Student: I'd like to learn what makes a binder better against one target, the RNase E/G thioredoxin-like domain-containing protein from a marine sediment metagenome. The sequence may be just one domain of it.
Target sequence: MLRTSCSYCSGTGRVLSAETVSNMVLRKLEELCNTSRAEAVLLGVHPKVEENLSGAKMLLVKQLEKKGRKTIYIKSSKNIHIERIDVVAVGRLKEIKKIKQMFK
Starting binder, a 94-residue minibinder: SALIALLLRDIEREARRLVREFRRRIRRLRRRIRVSRAHRILLRAQINQVRHLRRRAQIYARQGDFKKVKEVEDAIDNADVEFDDAIDEVEAAA

Folding the sequences together gives this model.
């Protein structure tokens, strides 16, 4: 299991890396595309996870959008723990755009 | 890059859709109520903003600036949401 040292783990070092979490995001998105009829989804992640997703992995996100006929938004907040993947909202595109606009 | 090209294509498609929709909604509004000159300028400015953002995205994409292309995508989404508010404001004044 790929992990990065964590200061609030008091030296245990058992926090998943941003790369590992970003791969979990891709699997979560694939699941959502296969199971949800919603037009759009907004995920919340840690900024380091969003950074990891912004390169080559974003091509995979775009492929999932096409296959699932869905708009996928990924936003980050420092208030989200690095291991956490928040499904902030799923729904109609305009509603998700409104929620995204207000995301911290 | 292939990613920036995909982003730009999506932005251009959405921008064209929004301009068509904004024009249609403004025409419907003007059939229902009398819209002042000031409000017509306000509503037209919303269309011009989307067109401006599309042009900015083209520039950023040619520069290879992924971050700026993403920022334009967000700005176009915000313009879509804000157009609803502009229409509501004009209707409330009638």
């Amino acid at each position: 299991m790929l992990r990065t040292s964590c200061s609030y783990c008091s030296g245990t070092g058992r926090v998943l890396s941003a790369e590992t979490v970003s791969n979990m995001v891709l699997r979560k998105l694939e699941e959502l595309c296969n199971t949800s009829r919603a037009e759009a989804v907004l995920l919340g992640v840690h900024p380091k996870v969003e950074e990891n997703l912004s390169g080559a992995k974003m091509l995979l996100v775009k492929q999932l959008e096409k296959k699932g006929r869905k708009t996928i938004y990924i936003k980050s907040s420092k208030n989200i723990h690095i291991e956490r993947i928040d499904v902030v909202a799923v729904g109609r595109l305009k509603e998700i755009k409104k929620i995204k606009q207000m995301f911290k | 890059s292939a990613l920036i090209a995909l982003l730009l294509r999506d932005i251009e498609r959405e921008a064209r859709r929004l301009v068509r929709e904004f024009r249609r909604r403004i025409r419907r509004l003007r059939r229902r109520i009398r819209v002042s000159r000031a409000h017509r300028i306000l509503l037209r400015a919303q269309i011009n903003q989307v067109r401006h953002l599309r042009r900015r995205a083209q520039i950023y994409a040619r520069q290879g600036d992924f971050k700026k292309v993403k920022e334009v995508e967000d700005a176009i989404d915000n313009a879509d949401v804000e157009f609803d508010d502009a229409i509501d404001e004009v209707e409330a004044a009638a």
How does this design sit on the target?

Tutor: Its contacts come from two of its helices, the first and the third. Near the start of helix 1, the binder's L3 rests against the target's M58 and L59. Further along, binder D10 forms a salt bridge with target K62, though target E65, also negative, is close by. Binder E14 pairs with target K97, while binder R17 and R25 lie near lysines of their own charge. On helix 3, binder D74, D77, D80 and D84 form salt bridges with a lysine group: K75, K94, K97 and K100. D77 also hydrogen-bonds to target Y73, N78 and E82 meet target Q101, V81 lies against K97 and K98, and F66 touches S54. So the target offers a small greasy patch beside a great deal of positive charge.

Student: Are these measured contacts?

Tutor: No. Every contact and every outcome we discuss is a model's computed picture of the interface, not a laboratory finding. Whether any of these designs binds is unknown. I'll call the best design so far the current lead, and each variant is compared with it.

Student: Then take the first variant, D10N with N78H. In the start, D10 pairs with target K62 and N78 touches target Q101. What happens?

Tutor: Predicted affinity falls sharply, so the start remains the current lead. The model finds no placement it trusts, so there are no new contacts to read. One inference is that N10, being neutral, can no longer pair with K62, but H78 arrived at the same time and may share the blame.

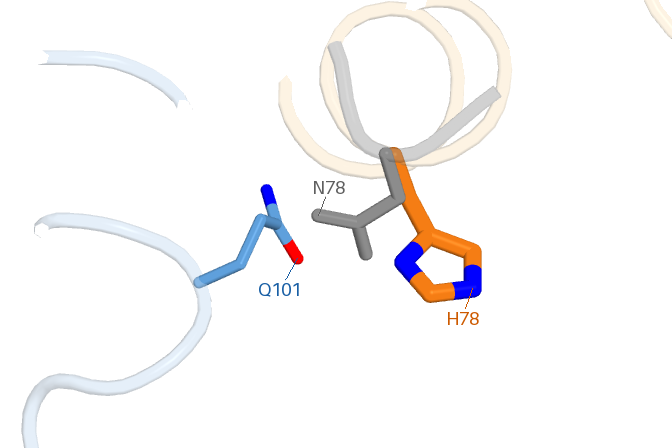
The edit N78H, with the old side chain gray, the new one orange and target residue Q101 blue. Each close-up shows one of several predicted models, with close polar atoms joined by dashes; the text follows the consensus of the predictions, so the two can differ.

Student: What about L3R with D10Q? L3 covers target M58 and L59, and D10 again holds K62.

Tutor: This variant ranks far lower, and the lead stays. The binder settles in a different pose, where R3 ends up near target K78, positive beside positive, and Q10 hydrogen-bonds to target S54. Together the edits trade a greasy contact and a salt bridge for less suitable partners, which probably hurts.

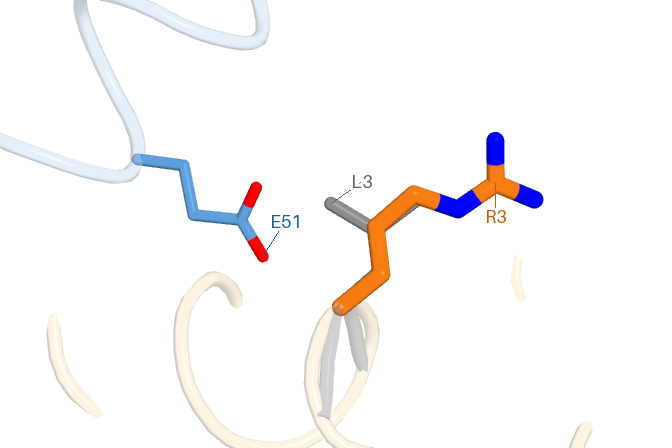
The edit L3R, with the old binder laid onto the new pose and target residue E51 drawn.

Student: Next is A2E with N78D. A2 only grazes target L59, and N78 lies against target Q101.

Tutor: Predicted affinity rises, and this variant becomes the current lead. E2 now makes fuller contact with L59, while D78 keeps its place against Q101. Both edits add negative charge, which plausibly suits a target face so rich in lysine. The pair can't tell us which edit matters more.

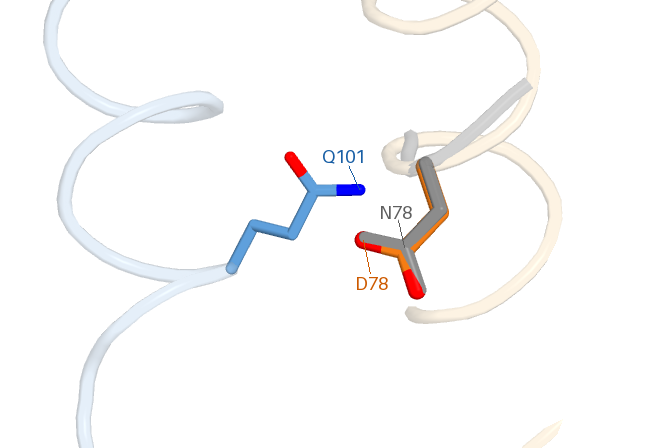
The edit N78D beside target residue Q101.

Student: From that lead, try L6V with D77Q. L6 lies along target K62. D77 hydrogen-bonds to Y73 and forms salt bridges with K97 and K100.

Tutor: It drops a long way in the ranking, and the lead is unchanged. No trustworthy pose emerges, so the new contacts can't be described. Q77 is uncharged and can't form those two salt bridges, a likely cost, though the smaller V6 could contribute too.

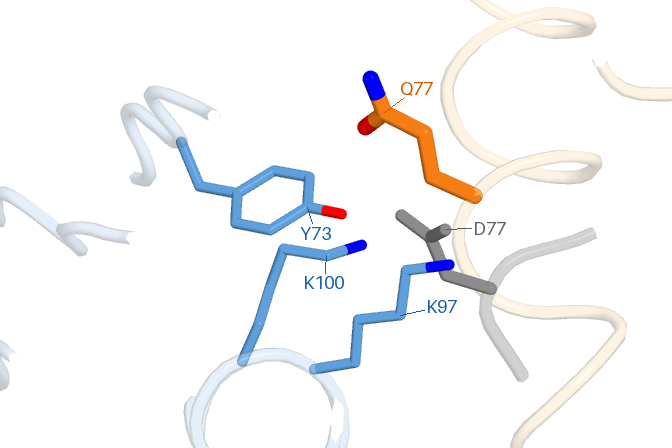
The edit D77Q, with target residues Y73, K97 and K100.

Student: And L6F with L7R? L6 sits on target K62, and L7 has only slight contact with it.

Tutor: A steep fall in predicted affinity; the lead holds. F6 reaches both L59 and K62, yet R7 only brushes S54 and M58. Elsewhere, binder K70 gains a salt bridge with target E50, but L3 loses M58 and binder E73 loses a salt bridge with K62. Placing a positive R7 close to a lysine-rich surface may be part of the problem.

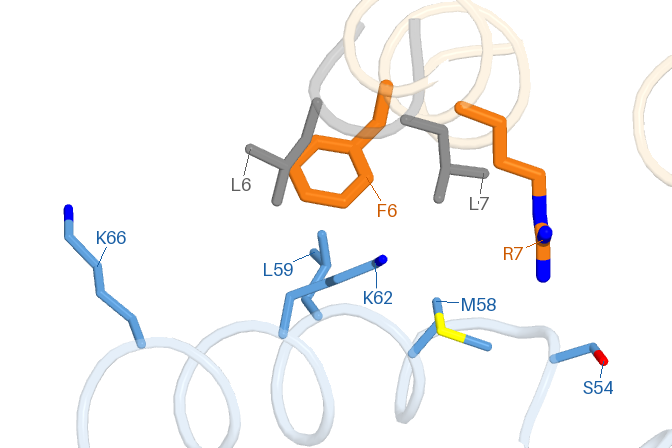
The edits L6F and L7R, with target residues S54, M58, L59, K62 and K66.

Student: How about L3V with D74N? L3 covers M58 and L59, and D74 has salt bridges with target K75 and K100.

Tutor: Predicted affinity stays about level, so the lead is kept. V3 still covers M58 and L59, and N74 keeps a hydrogen bond to K100 in place of the salt bridges. Valine is smaller than leucine but just as greasy, which may be why this swap is tolerated.

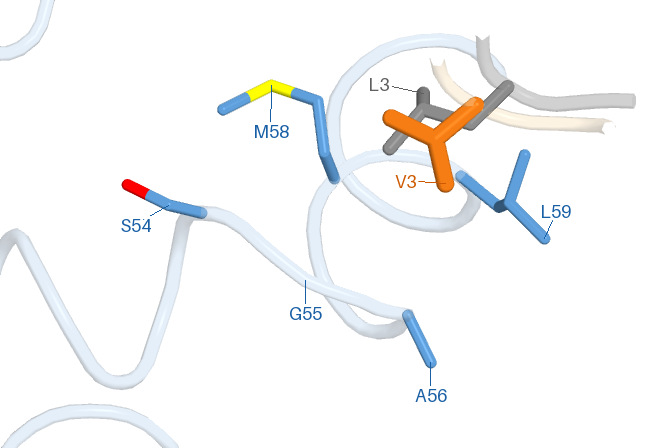
The edit L3V, with target residues S54, G55, A56, M58 and L59.

Student: Now E14A with V81G. E14 pairs with target K97, and V81 rests on K97 and K98.

Tutor: That one ranks far below the lead, which stays put. The model can't settle on a pose. A14 has no charge to offer K97, and G81 has no side chain to cover the lysines, so either loss, or both, could explain the result.

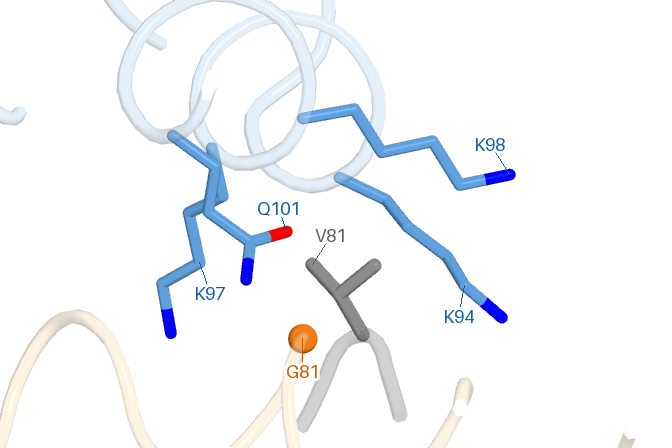
The edit V81G, with target residues K94, K97, K98 and Q101.

Student: D10T with D74N, then. D10 holds K62, and D74 bridges K75 and K100.

Tutor: Predicted affinity falls heavily, and the lead survives. T10 finds no lasting contact on the target, while N74 again hydrogen-bonds to K100. Since D74N came through level beside L3V, suspicion falls on D10T, whose neutral side chain can't replace the salt bridge.

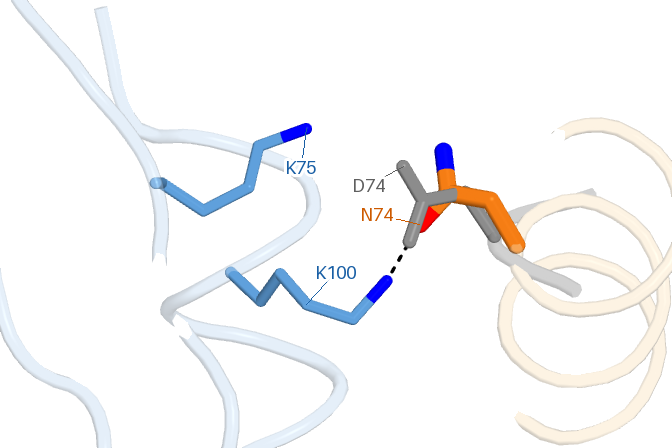
The edit D74N, with target residues K75 and K100.

Student: What does L3Y with D80Q do? L3 touches M58 and L59. D80 lies against K94 and K97 and forms salt bridges with both.

Tutor: The variant lands far lower, so nothing is carried forward. Y3 contacts G55 and L59 but misses M58, although binder F66 now reaches M58. Q80 keeps only a hydrogen bond to K97. The lost charge at position 80 is a reasonable suspect, but the bulkier, more polar Y3 could matter as well.

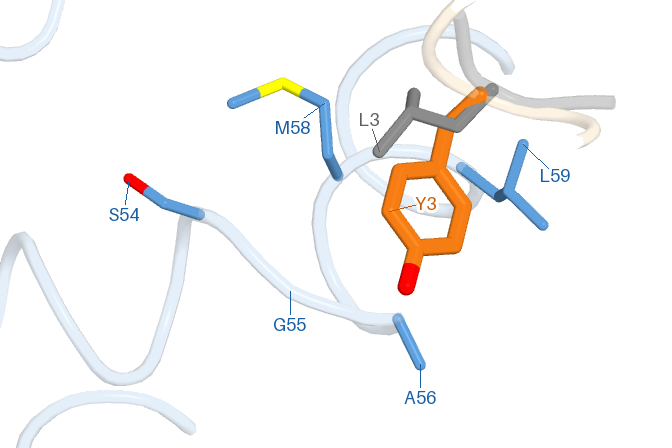
The edit L3Y, with target residues S54, G55, A56, M58 and L59.

Student: And L3T with D74W, where L3 covers M58 and L59 and D74 bridges K75 and K100?

Tutor: Another large drop, and the lead is untouched. T3 keeps M58 but not L59, and W74 lies against K100 alone. Threonine is more polar than leucine, and tryptophan brings no negative charge for the lysines; the pair doesn't separate these two likely costs.

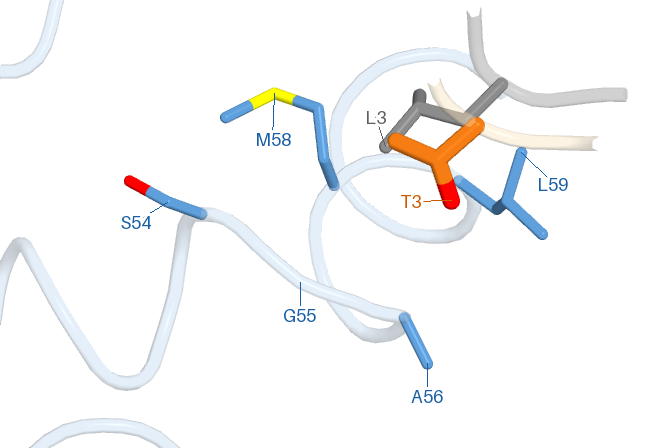
The edit L3T, with target residues S54, G55, A56, M58 and L59.

Student: Consider L7F with R51K. L7 barely meets target K62, and R51, on helix 2, has no steady contact with the target.

Tutor: Predicted affinity rises, and this variant takes over as the current lead. F7 now covers both M58 and K62, while K51 still touches nothing on the target. The larger greasy side chain probably helps by filling more of that patch, though R51K came along and can't be ruled out as a contributor.

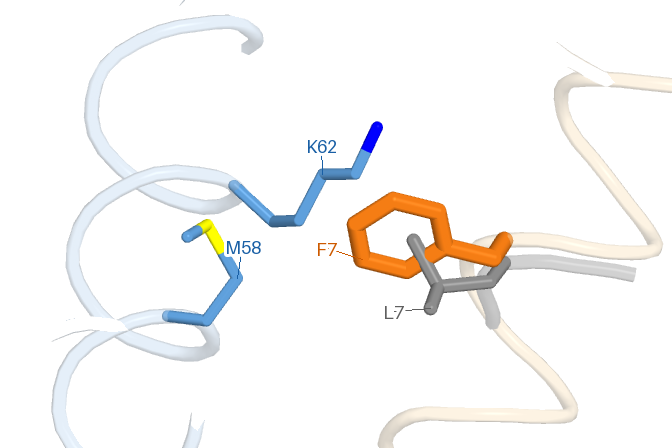
The edit L7F, with target residues M58 and K62.

Student: Building on that, D74M with D80E. D74 bridges K75 and K100, and D80 bridges K94 and K97.

Tutor: It ranks far lower, and the lead remains. No dependable pose comes out. M74 gives up the negative charge between two lysines, which may be costly. E80 keeps its charge on a longer side chain, so its share of the loss is unclear.

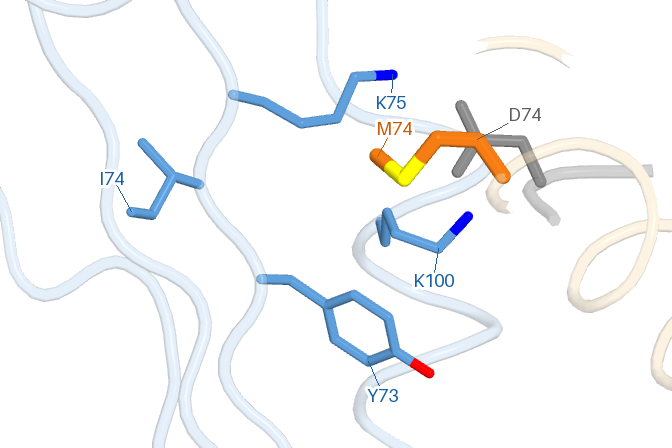
The edit D74M, with target residues Y73, I74, K75 and K100.

Student: D80E comes up again, this time with V81P. D80 still holds K94 and K97, and V81 rests on K97 and K98.

Tutor: Predicted affinity falls sharply once more, and the lead is kept. Again the model offers no pose to trust. Proline fits poorly inside a helix, so P81 may disturb helix 3, but D80E has now been present in two heavy losses and isn't cleared either.

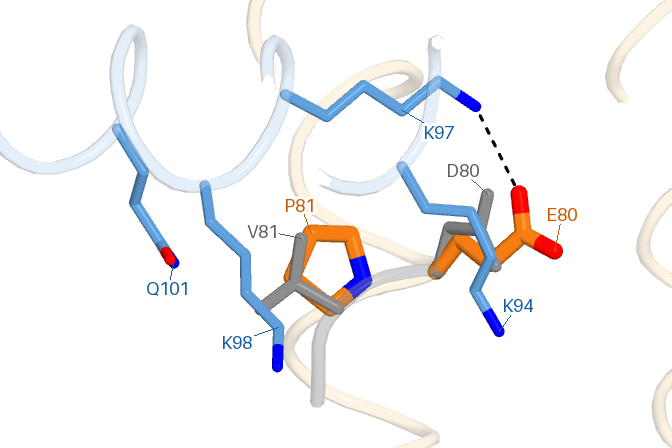
The edits V81P and D80E, with target residues K94, K97, K98 and Q101.

Student: Try F7Q with D80Q. F7 covers M58 and K62, and D80 bridges K94 and K97.

Tutor: Far down the ranking, so the lead stands. Q7 makes no steady contact, and Q80 touches only K97, with a hydrogen bond but no salt bridge. Binder D84 also loses its salt bridge with K94. The variant gives up greasy cover at one end and negative charge at the other, and both probably count.

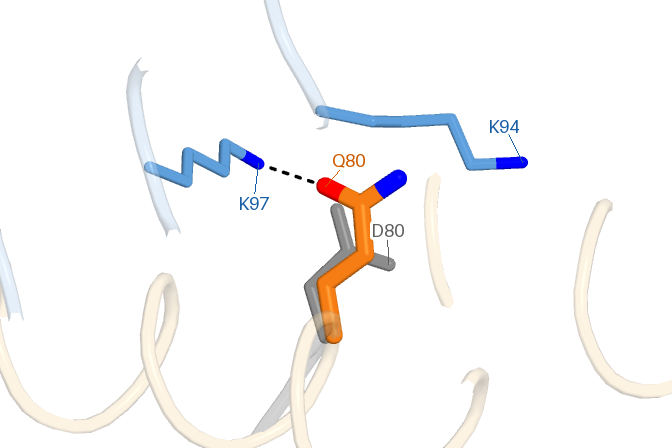
The edit D80Q, with target residues K94 and K97.

Student: Then L3F with F7I, where L3 lies on M58 and L59 and F7 on M58 and K62?

Tutor: A severe fall, and no change of lead. F3 meets G55, A56 and L59 but not M58, and I7 hardly reaches M58 or K62. Gains by binder L6 on L59 and F66 on S54 don't rescue it. Both residues remain greasy, so size and fit seem to matter here, with M58 left poorly covered.

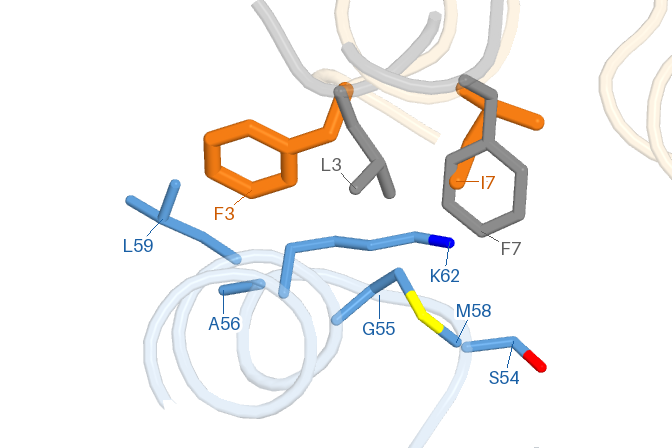
The edits L3F and F7I, with target residues S54, G55, A56, M58, L59 and K62.

Student: L3V returns, now with D80G. L3 covers M58 and L59, and D80 bridges K94 and K97.

Tutor: Predicted affinity plunges, and the lead is retained. V3 keeps L59 only, and G80 has no steady contact. Binder D77 no longer lies against Y73, and D84 loses K94. L3V was harmless beside D74N in the earlier lead, so D80G, which removes the charged side chain, is the likelier cause.

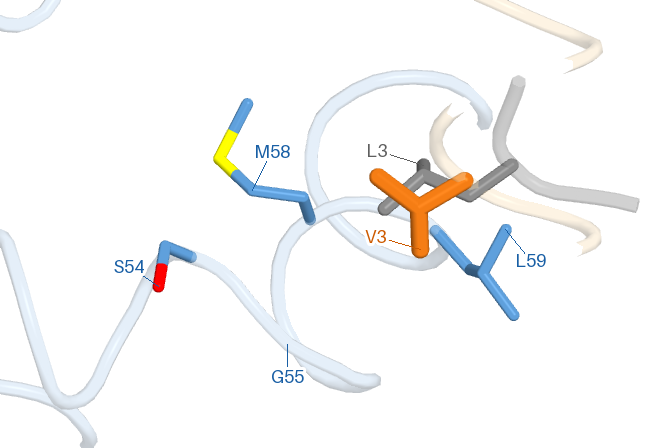
The edit L3V, with target residues S54, G55, M58 and L59.

Student: What about R25A with D74F? R25 sits near K94, positive against positive, and D74 bridges K75 and K100.

Tutor: It ranks plainly lower, though not as drastically as many others, and the lead continues. A25 touches nothing steadily, while F74 lies against K75 and K100. Phenylalanine keeps the contact but not the negative charge, a probable reason for the loss.

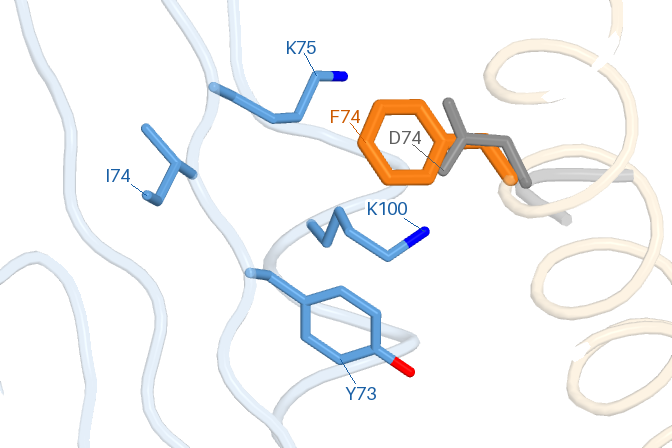
The edit D74F, with target residues Y73, I74, K75 and K100.

Student: R25A again, but with L6M. L6 lies along K62, and R25 is still near K94.

Tutor: No real change in predicted affinity, so the lead is kept. M6 covers K62 as L6 did, being similarly greasy, and A25 has no steady contact. Relieving the crowding of like charges at K94 brings no visible gain, and the contacts don't say why. It does make D74F the likelier culprit in the previous variant.

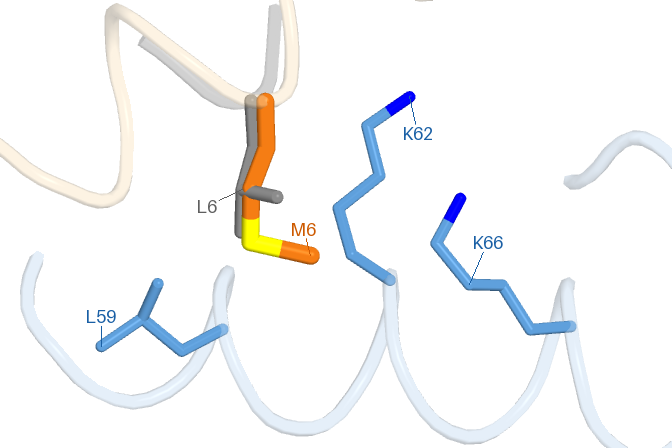
The edit L6M, with target residues L59, K62 and K66.

Student: And F66Y with E82Y? In the current lead, F66 only skims S54, and E82 only skims Q101.

Tutor: Predicted affinity falls plainly, and the lead is unchanged. Y66 lightly touches S54 and M58, and Y82 still just grazes Q101. Those contacts hardly differ from before, so they don't explain the drop. Losing the negative charge of E82 is one possibility.

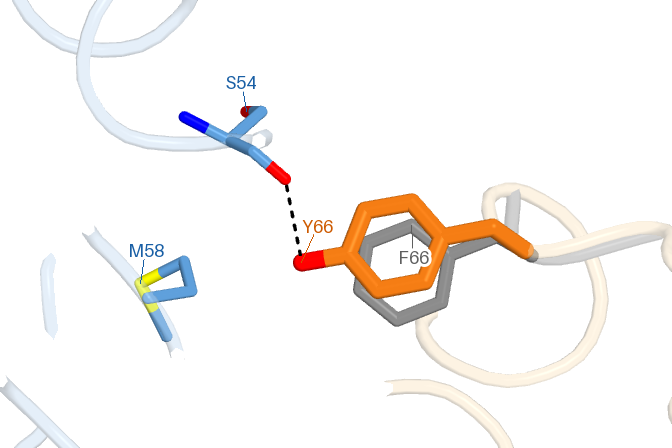
The edit F66Y, with target residues S54 and M58.

Student: So which design finishes as the overall best?

Tutor: The lead carrying A2E, N78D, L7F and R51K. It ranks far higher than the start, and the model is confident of its interface.
Final binder: SELIALFLRDIEREARRLVREFRRRIRRLRRRIRVSRAHRILLRAQINQVKHLRRRAQIYARQGDFKKVKEVEDAIDDADVEFDDAIDEVEAAA

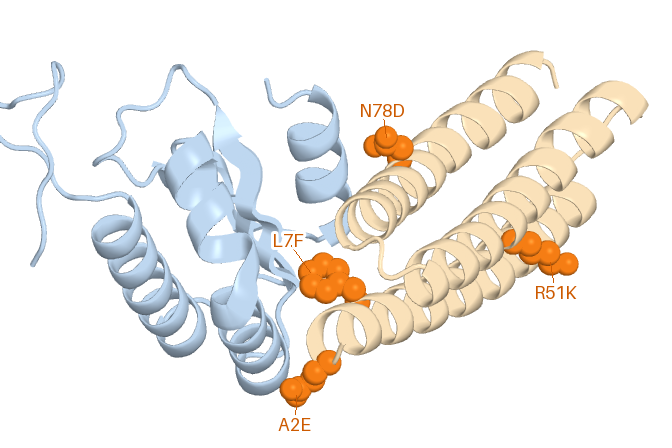
The whole final complex, target pale blue and binder pale orange, with the side chains that differ from the start as orange spheres.

Student: What does this target want from a binder, then?

Tutor: The predictions favor two things. The first is a greasy end on helix 1, facing the target's M58, L59 and K62. Position 3 favors leucine, with valine tolerated once; arginine, tyrosine, threonine and phenylalanine all appeared in heavy losses. Position 6 accepts leucine or methionine. Position 7 favors phenylalanine, while arginine, glutamine and isoleucine all sat in losing pairs.

The second is negative charge facing the lysines. Aspartate is favored at 10 for K62, at 77 for K97 and K100, and at 80 for K94 and K97, as is glutamate at 14 for K97. Every replacement tried at these positions came with a large fall, even glutamate at 80. Position 74 is more forgiving: asparagine held level once, but tryptophan, methionine and phenylalanine all appeared in losses. Position 78 favors aspartate beside Q101, and position 81 favors valine, with glycine and proline best avoided.

Keep some doubt, because every variant changed two residues at once and few comparisons isolate a cause. As a working rule, the predictions favor keeping the greasy end greasy and well fitted, keeping the acids opposite the lysines, and not counting on a neutral or aromatic side chain to do an acid's job.